# Nanobody variants against a short-chain dehydrogenase

A phenylalanine juts from a helix near the C-terminal end of the target, a short-chain dehydrogenase. Around it lies a mostly helical site where valines, leucines and other aromatic rings mix with acidic side chains. The binder is a nanobody of 118 residues.

Target sequence: MTRFIPLKSNNTDTPVLHIDSQAPLDFLFASADRRIRMARRLLECLDGADDSDVRYMANAALMLLSDGCDALDAVEKQVFRFVADGAAVRH

Starting nanobody: QVQLVESGGGLVQPGGSLRLSCAASGFTFSDYLMIWVRQAPGKGPEWIAYIIGWYIAYRDDSTKGRFTISRDNAKNTLYLQMTSLKPEDTALYYCARIDLSDPDPDYRGPGTQVTVSS

Predicted starting complex, target first:
């Protein structure tokens, strides 16, 4: 029921960042796609990274993937509501 | 105008296979979330699988193990490959599109009947 769902990546008892679970599906999916692709690119850069930077890069990639997966979960919740409501219209 | 027409249903024995098709016209197919839904007599509609962009989701592990959703954007056609069919898969299968800016579905097809029986 809650429109704004805290991101799992907040990593805090007082979450600040939320996803709008009622945003248009194309925006939710585009947000997921962008973050997942950014995580891939970041991980592709590990080969040349200093050892101390590798941990920060991996943590950033995990944050991007976590946020991307939260957006995909929001897509699925909207799909579930669509089917449960049975509101299809044929023209 | 927008049109969705399913085909490929029929009577099949348990353990058999069917490939359902959903021919779409009147809209840019690749820009929508496309979904297969089934409805057995006396039961509510049950989503099976959907595809949006590169992402594919299935209702559960059982469906994922036996059913495969795909689409061919050049042919404007959505598919559902079904294998290892069981009597409980008997239902009317239809495709729908979900408007990406409006969560209510605006179009579905009339459906194709799948009957799994000895």
């Amino acid at each position: 029921m809650t429109r704004f769902i805290p991101l799992k990546s907040n990593n805090t008892d007082t979450p600040v960042l939320h996803i709008d679970s009622q945003a248009p599906l194309d925006f939710l999916f585009a947000s997921a796609d962008r973050r997942i692709r950014m995580a891939r690119r970041l991980l592709e850069c590990l080969d040349g990274a200093d050892d101390s930077d590798v941990r920060y890069m991996a943590n950033a990639a995990l944050m991007l993937l976590s946020d991307g997966c939260d957006a995909l979960d929001a897509v699925e919740k909207q799909v579930f509501r669509f089917v449960a409501d049975g509101a299809a219209v044929r023209h | 105008q927008v049109q969705l027409v399913e085909s490929g249903g029929g009577l099949v024995q348990p353990g058999g296979s069917l490939r359902l098709s959903c021919a779409a016209s009147g809209f840019t197919f690749s820009d929508y979330l496309m979904i297969w839904v089934r409805q057995a007599p006396g039961k509510g509609p049950e989503w099976i699988a959907y595809i949006i962009g590169w992402y594919i989701a299935y209702r559960d592990d059982s469906t994922k193990g036996r059913f495969t959703i795909s689409r061919d954007n050049a042919k404007n056609t959505l598919y559902l490959q079904m294998t290892s069919l069981k009597p409980e898969d008997t239902a009317l299968y239809y495709c729908a599109r979900i408007d990406l800016s409006d969560p209510d579905p605006d179009y579905r097809g009339p459906g194709t009947q799948v009957t799994v029986s000895s």

All structures and binding outcomes here are computed, and none has been measured. Residues are numbered sequentially along each chain, without an antibody numbering scheme. Each round makes one or more swaps in the parent sequence, meaning the best design so far, and compares the variant with it.

Round 1. The swap A57S falls in CDR2, where the alanine only grazes target E76. A57S is predicted to improve binding. The serine forms a hydrogen bond to E76, although binder Y50 loses its contact with target V75. A small hydroxyl suits a neighboring carboxylate, which likely explains the gain. S57 becomes part of the parent sequence.

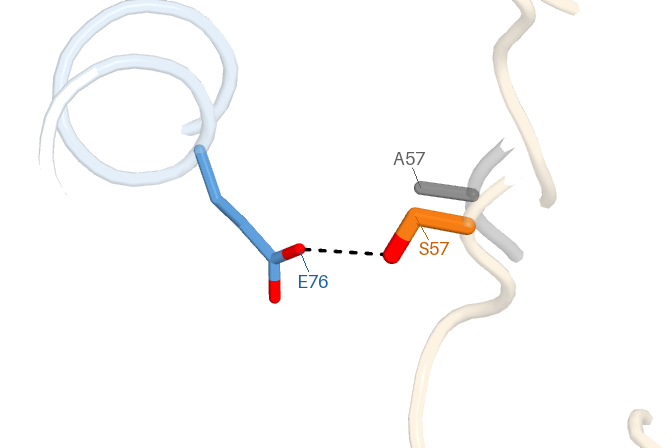
A57S is shown beside target E76, with the old side chain in gray, the new one in orange and the target in blue. Here and below, any dashes link polar atoms that lie close in one sampled model; a bond that most other predictions lack is treated as absent in the text.

Round 2. Y50R replaces a CDR2 tyrosine that hydrogen-bonds to target E76 and rests against both E76 and V79. The modeled swap appears to impair binding severely. No reliable bound arrangement emerges, so there are no new contacts to inspect. Arginine could in principle pair with glutamate, but it presumably cannot stand in for a flat ring lying against the helix. The parent sequence keeps Y50.

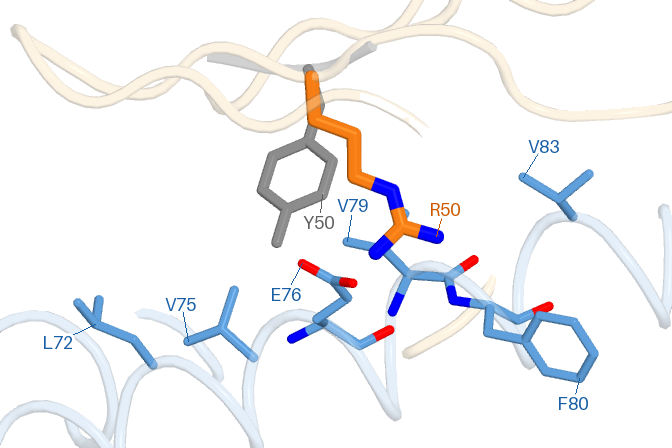
Y50R is overlaid on the parent's pose, near target V75, E76 and V79.

Round 3. In CDR3, I98N changes an isoleucine that nestles against target L25 and F82. For I98N, predicted binding is much lower, and the nanobody cannot be placed on the target with confidence. The likely cost is putting a polar amide between hydrophobic side chains that offer it no hydrogen bonds. The swap is dropped.

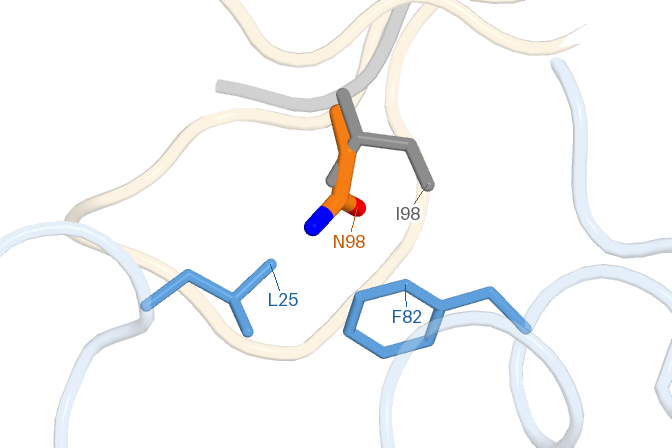
I98N is shown with target L25 and F82.

Round 4. P105D exchanges a CDR3 proline that, in the current parent sequence, makes a backbone hydrogen bond to target R90. After P105D, the predicted affinity is about the same. The aspartate finds no lasting partner, while binder Y107 picks up target H91. This stretch of the loop seems able to trade one peripheral contact for another. The parent sequence is unchanged.

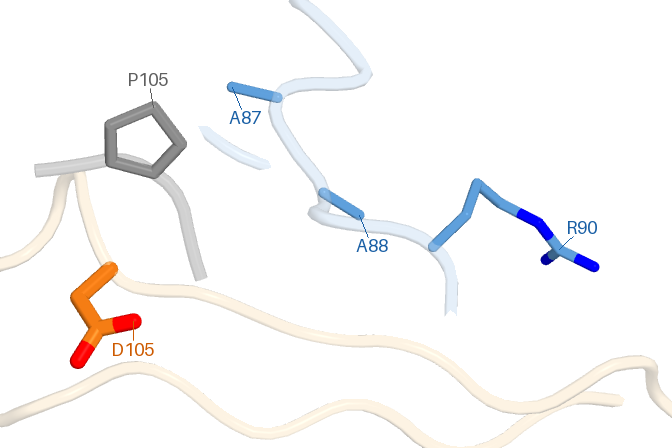
P105D is shown with target A87, A88 and R90.

Round 5. Y55N alters a CDR2 tyrosine that leans on target L72. The Y55N mutation is predicted to compromise affinity badly, and it yields no trustworthy complex. Asparagine is shorter and more polar than tyrosine, so it probably cannot cover the leucine as the ring does. Y55 stays.

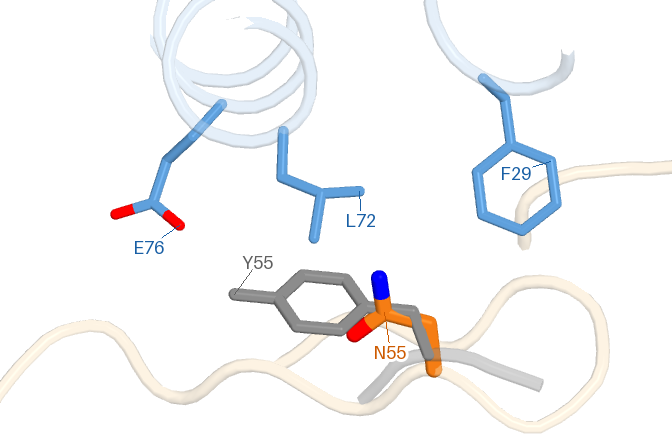
Y55N is overlaid on the parent's pose, with target F29, L72 and E76.

Round 6. G53W and P105E come together. The CDR2 glycine just brushes target F29, and the CDR3 proline has its backbone hydrogen bond to target R90. The pair is expected to impair binding greatly, with no dependable structure to examine. Since an acidic residue is tolerated at position 105 in round 4, suspicion falls on the tryptophan, which may crowd or distort CDR2. Neither swap is tested alone, however, and neither is kept.

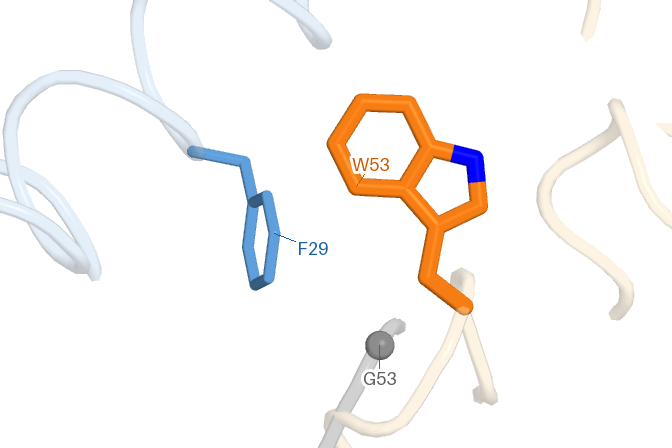
G53W is shown next to target F29.

Round 7. Y55I puts a branched aliphatic side chain where the tyrosine meets target L72. As modeled, it appears to impair binding. The isoleucine touches target F29 and L72, but the whole nanobody shifts. Binder P45, W54 and L100 gain contacts with target A84, R37 and F29, respectively, while binder L33 and Y50 leave target V79 and binder I52 leaves target V75. Hydrophobic character seems to serve better than an amide here, without reproducing the fit of tyrosine. The swap is set aside.

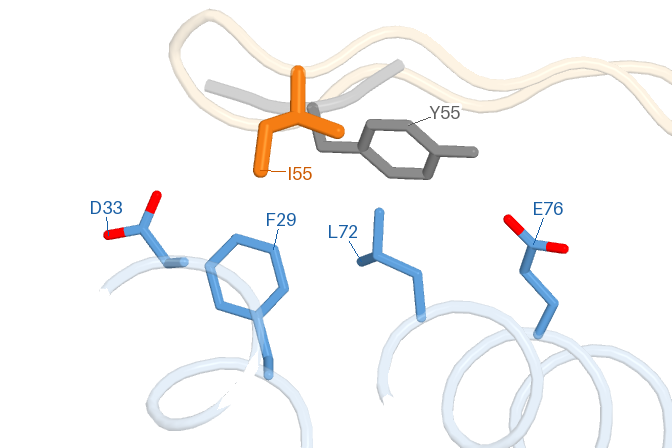
Y55I is shown with target F29, D33, L72 and E76.

Round 8. Y50I returns to the tyrosine that lies against target E76 and V79 and hydrogen-bonds to the glutamate. For Y50I, computed binding is far lower, and the binding mode is uncertain. With both a charged and an aliphatic replacement faring poorly, the position likely depends on tyrosine's combination of ring and hydroxyl. Y50 remains.

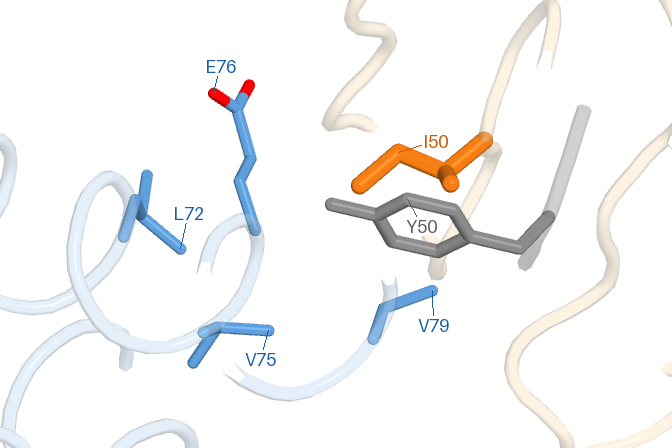
Y50I is shown among target L72, V75, E76 and V79.

Round 9. S101D changes a CDR3 serine in slight contact with target D26. After S101D, the expected affinity is lower. The aspartate touches target P24 but sits close to the negative charge of D26. Binder L100 loses its backbone hydrogen bond with target L25, and binder V37 and I52 lose target V83 and V75. Repulsion between the carboxylates plausibly pushes the loop out of place. The serine is retained.

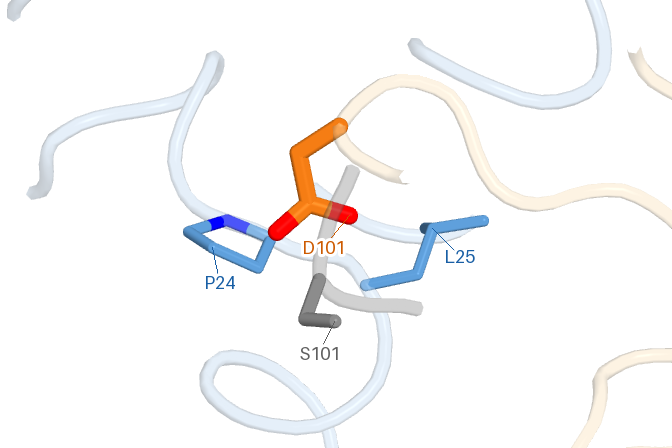
S101D is shown near target P24 and L25, with the parent overlaid on the variant's pose.

Round 10. Y55F removes only the hydroxyl from the tyrosine beside target L72. The Y55F mutation compromises predicted affinity. The phenylalanine reaches target F29 and L72, yet binder V37, I52 and I98 lose their respective contacts with target V83, V75 and L25. Taken with the other swaps here, this suggests that the whole tyrosine matters, although no hydrogen bond is seen that would explain the hydroxyl's role. The parent sequence stands.

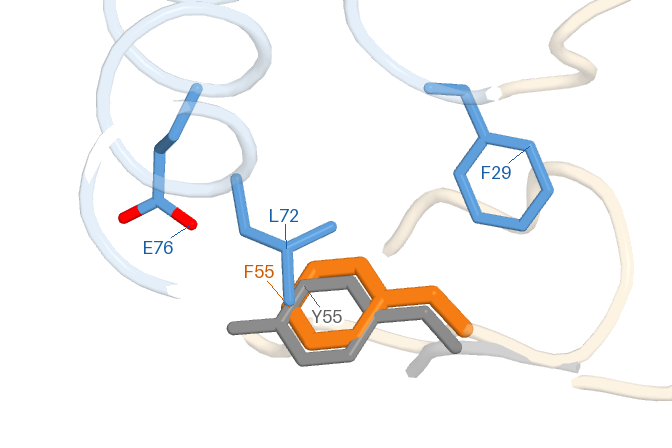
Y55F is shown with target F29, L72 and E76.

Round 11. L100N and S101F alter neighbors in CDR3. The leucine lies against target L25 and D26 and pairs with both through backbone hydrogen bonds, while the serine skims D26. Together, the swaps make little difference to predicted binding. The asparagine touches target P24 and L25 without the backbone pairing, and the phenylalanine has no consistent partner. Binder I52 and R108 also lose target V75 and V89. The contacts do not explain why these losses cost so little. Neither swap is carried forward.

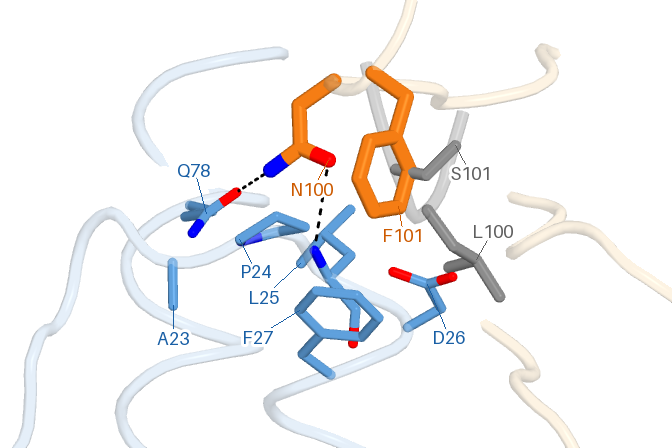
L100N and S101F are shown near target P24, L25 and D26, with the parent overlaid on the variant's pose.

Round 12. L100V shortens the same leucine, whose backbone pairs with target L25 and D26. What is modeled this time is a single swap, and it appears to weaken binding. The valine contacts target P24, L25 and Q78, but the backbone hydrogen bonds are gone. Binder L33 gains target L25, while binder V37 and I52 lose target V83 and V75. Valine branches right next to the backbone, which may change how the loop lies. L100 stays.

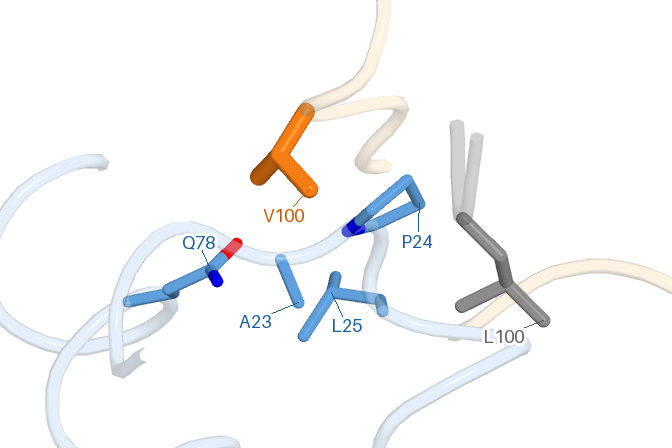
L100V is shown near target P24, L25 and Q78, with the parent overlaid on the variant's pose.

Round 13. L100I keeps the size of the leucine against target L25 and D26 but moves its branch point. For L100I, predicted binding is lower. The isoleucine touches only L25, the backbone pairing disappears, and binder I52 loses target V75. Valine and isoleucine both branch at the beta carbon, whereas leucine and asparagine branch one atom farther out. Shape may therefore matter more than hydrophobicity here, though asparagine is seen only alongside S101F. The leucine is kept.

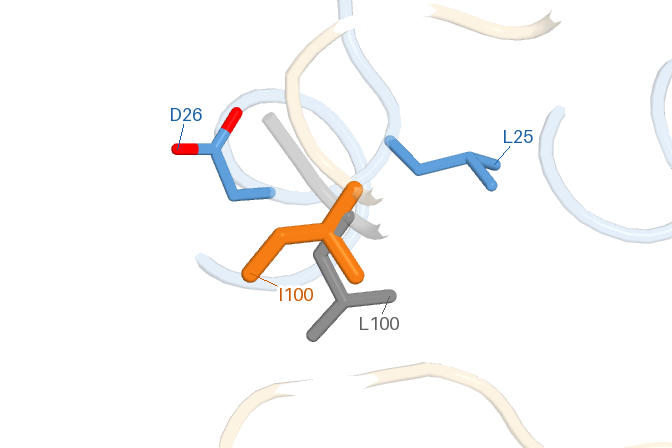
L100I is shown with target L25 and D26.

Round 14. D106L replaces a CDR3 aspartate whose backbone hydrogen-bonds to the backbone of target R90. After D106L, the computed affinity is essentially the same. The leucine lightly brushes target F82, V83 and H91, and binder P103 gains F82. In exchange, the R90 bond goes, binder Y50 loses its hydrogen bond to target E76, and binder L33 and I52 lose target V79 and V75. The gains and losses may roughly cancel. The parent sequence keeps D106.

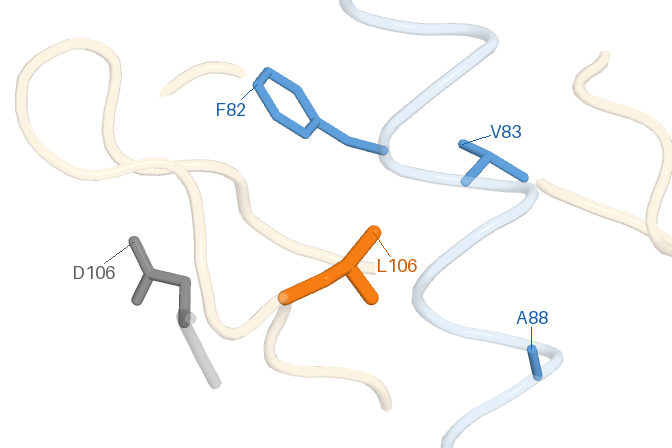
D106L is shown with target F82, V83 and A88.

Round 15. L33F enlarges a CDR1 leucine that sits against target V79. The L33F mutation is expected to compromise affinity heavily, and no convincing complex is obtained. Both side chains are hydrophobic, so the likely problem is that a rigid ring does not fit the space beside the helix. The swap is discarded.

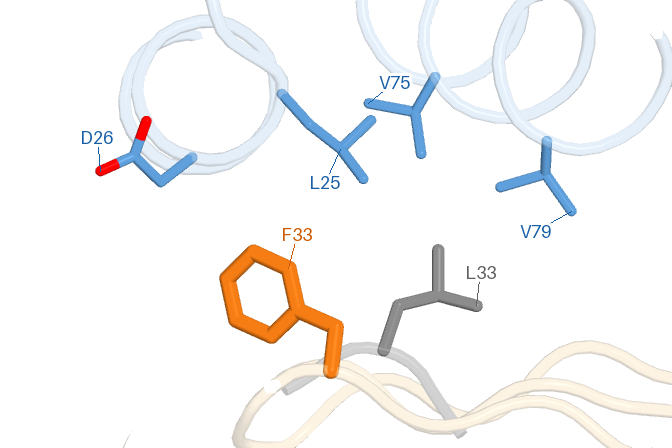
L33F is shown with target L25, D26, V75 and V79.

Round 16. I35L in CDR1 is combined with D99P in CDR3. The isoleucine makes only glancing contact with target V79 and V83, as does the aspartate with target L25. The pair is predicted to improve binding by a large margin. The new leucine settles against target F82, while the proline still scarcely reaches L25. Binder L33 gains target L25, and binder I98 gains target V79. Leucine may fill the hydrophobic center better, and proline may stiffen CDR3 while removing a charge near target D26, but their contributions cannot be separated. Both swaps enter the parent sequence.

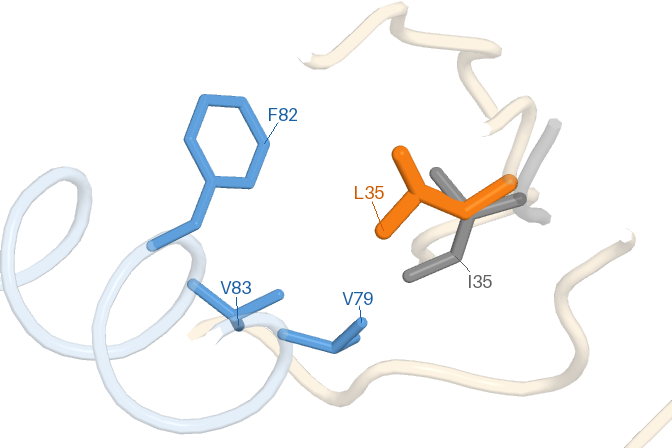
I35L is shown with target V79, F82 and V83.

Round 17. W54T changes a CDR2 tryptophan that covers target F29 and I36 and hydrogen-bonds to target D33. As modeled, this swap appears to impair binding sharply. The threonine makes no sustained contact with the target, and binder I52 loses target V75. An indole offers a broad nonpolar face together with a hydrogen bond donor, and threonine is probably too short to supply either here. W54 is retained.

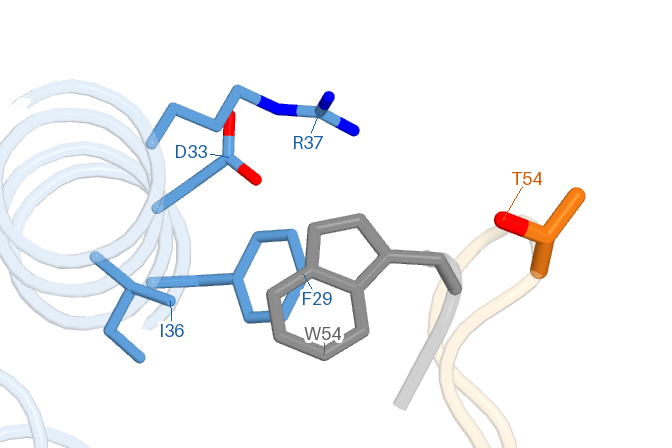
W54T is shown with target F29, D33, I36 and R37.

Round 18. I98L substitutes an isomer for the isoleucine that now touches target L25, V79 and F82. For I98L, predicted binding is roughly steady. The leucine keeps the same partners, and binder L35 gains target V79, while binder V37, I52 and Y55 lose target V83, V75 and F29. Set beside I98N, this suggests that the position needs hydrophobic bulk but tolerates different branching. The parent sequence keeps I98.

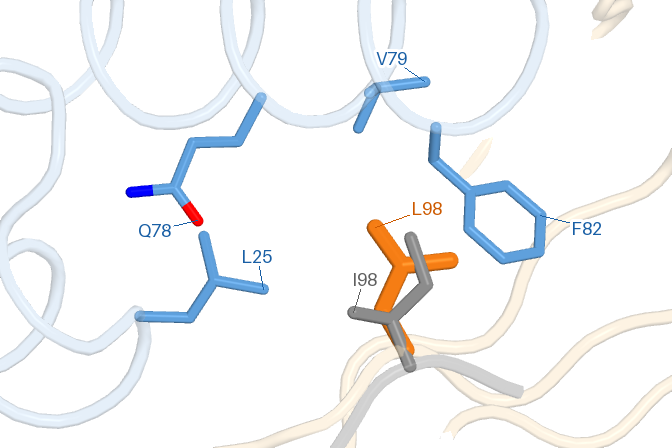
I98L is shown with target L25, Q78, V79 and F82.

Round 19. R97G removes the side chain of an arginine at the base of CDR3 that hardly touches target F82. After R97G, the predicted affinity is higher. The glycine makes just as little contact, and the gains appear in the framework. Binder Y94 meets target R90, and binder R108 rests on target F82 and hydrogen-bonds to its backbone. The effect is probably indirect, with lost bulk or added flexibility letting nearby residues approach the target. G97 is carried forward.

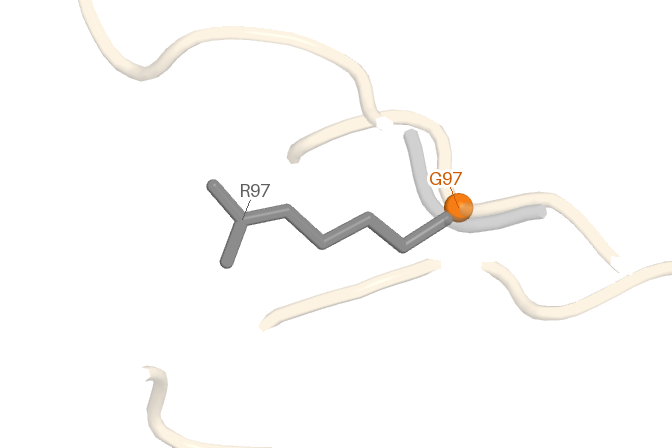
R97G is shown with no target residue near enough to be drawn.

The best design of the series carries I35L, A57S, R97G and D99P. It is predicted to bind far better than the starting nanobody, and its interface is modeled with confidence.

Final nanobody: QVQLVESGGGLVQPGGSLRLSCAASGFTFSDYLMLWVRQAPGKGPEWIAYIIGWYISYRDDSTKGRFTISRDNAKNTLYLQMTSLKPEDTALYYCAGIPLSDPDPDYRGPGTQVTVSS

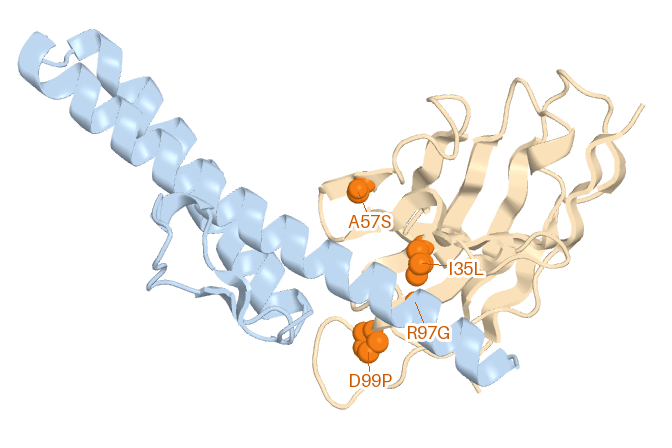
The final complex shows the target in pale blue and the binder in pale orange, with side chains that differ from the start as orange spheres.

The predictions favor a binder that covers target L25, V79, F82 and V83 with closely fitted hydrophobic side chains. On the nanobody, that means leucine at 33, isoleucine or leucine at 98, and leucine at 35 accompanied by proline at 99. Framework V37, P45 and W47 extend this surface over target V83, and glycine at 97 appears to help binder R108 reach target F82.

In CDR2, the predictions favor aromatic residues that also carry a polar group. Binder Y50 lies on the helix and bonds to target E76, as does the small hydroxyl of binder S57. Binder W54 spans target F29 and I36 while bonding to target D33, and binder Y55 covers target F29 and L72. In CDR3, leucine at 100 supports backbone pairing with target L25 and D26, while positions 105 and 106 each tolerate a very different side chain.

The changes to avoid in the binder, according to these predictions, are replacing the aromatics at 50, 54 or 55, adding a ring at 33, making 98 polar, introducing beta branching at 100, and placing a negative charge at 101 beside target D26. A bulky residue at binder position 53 is also suspect.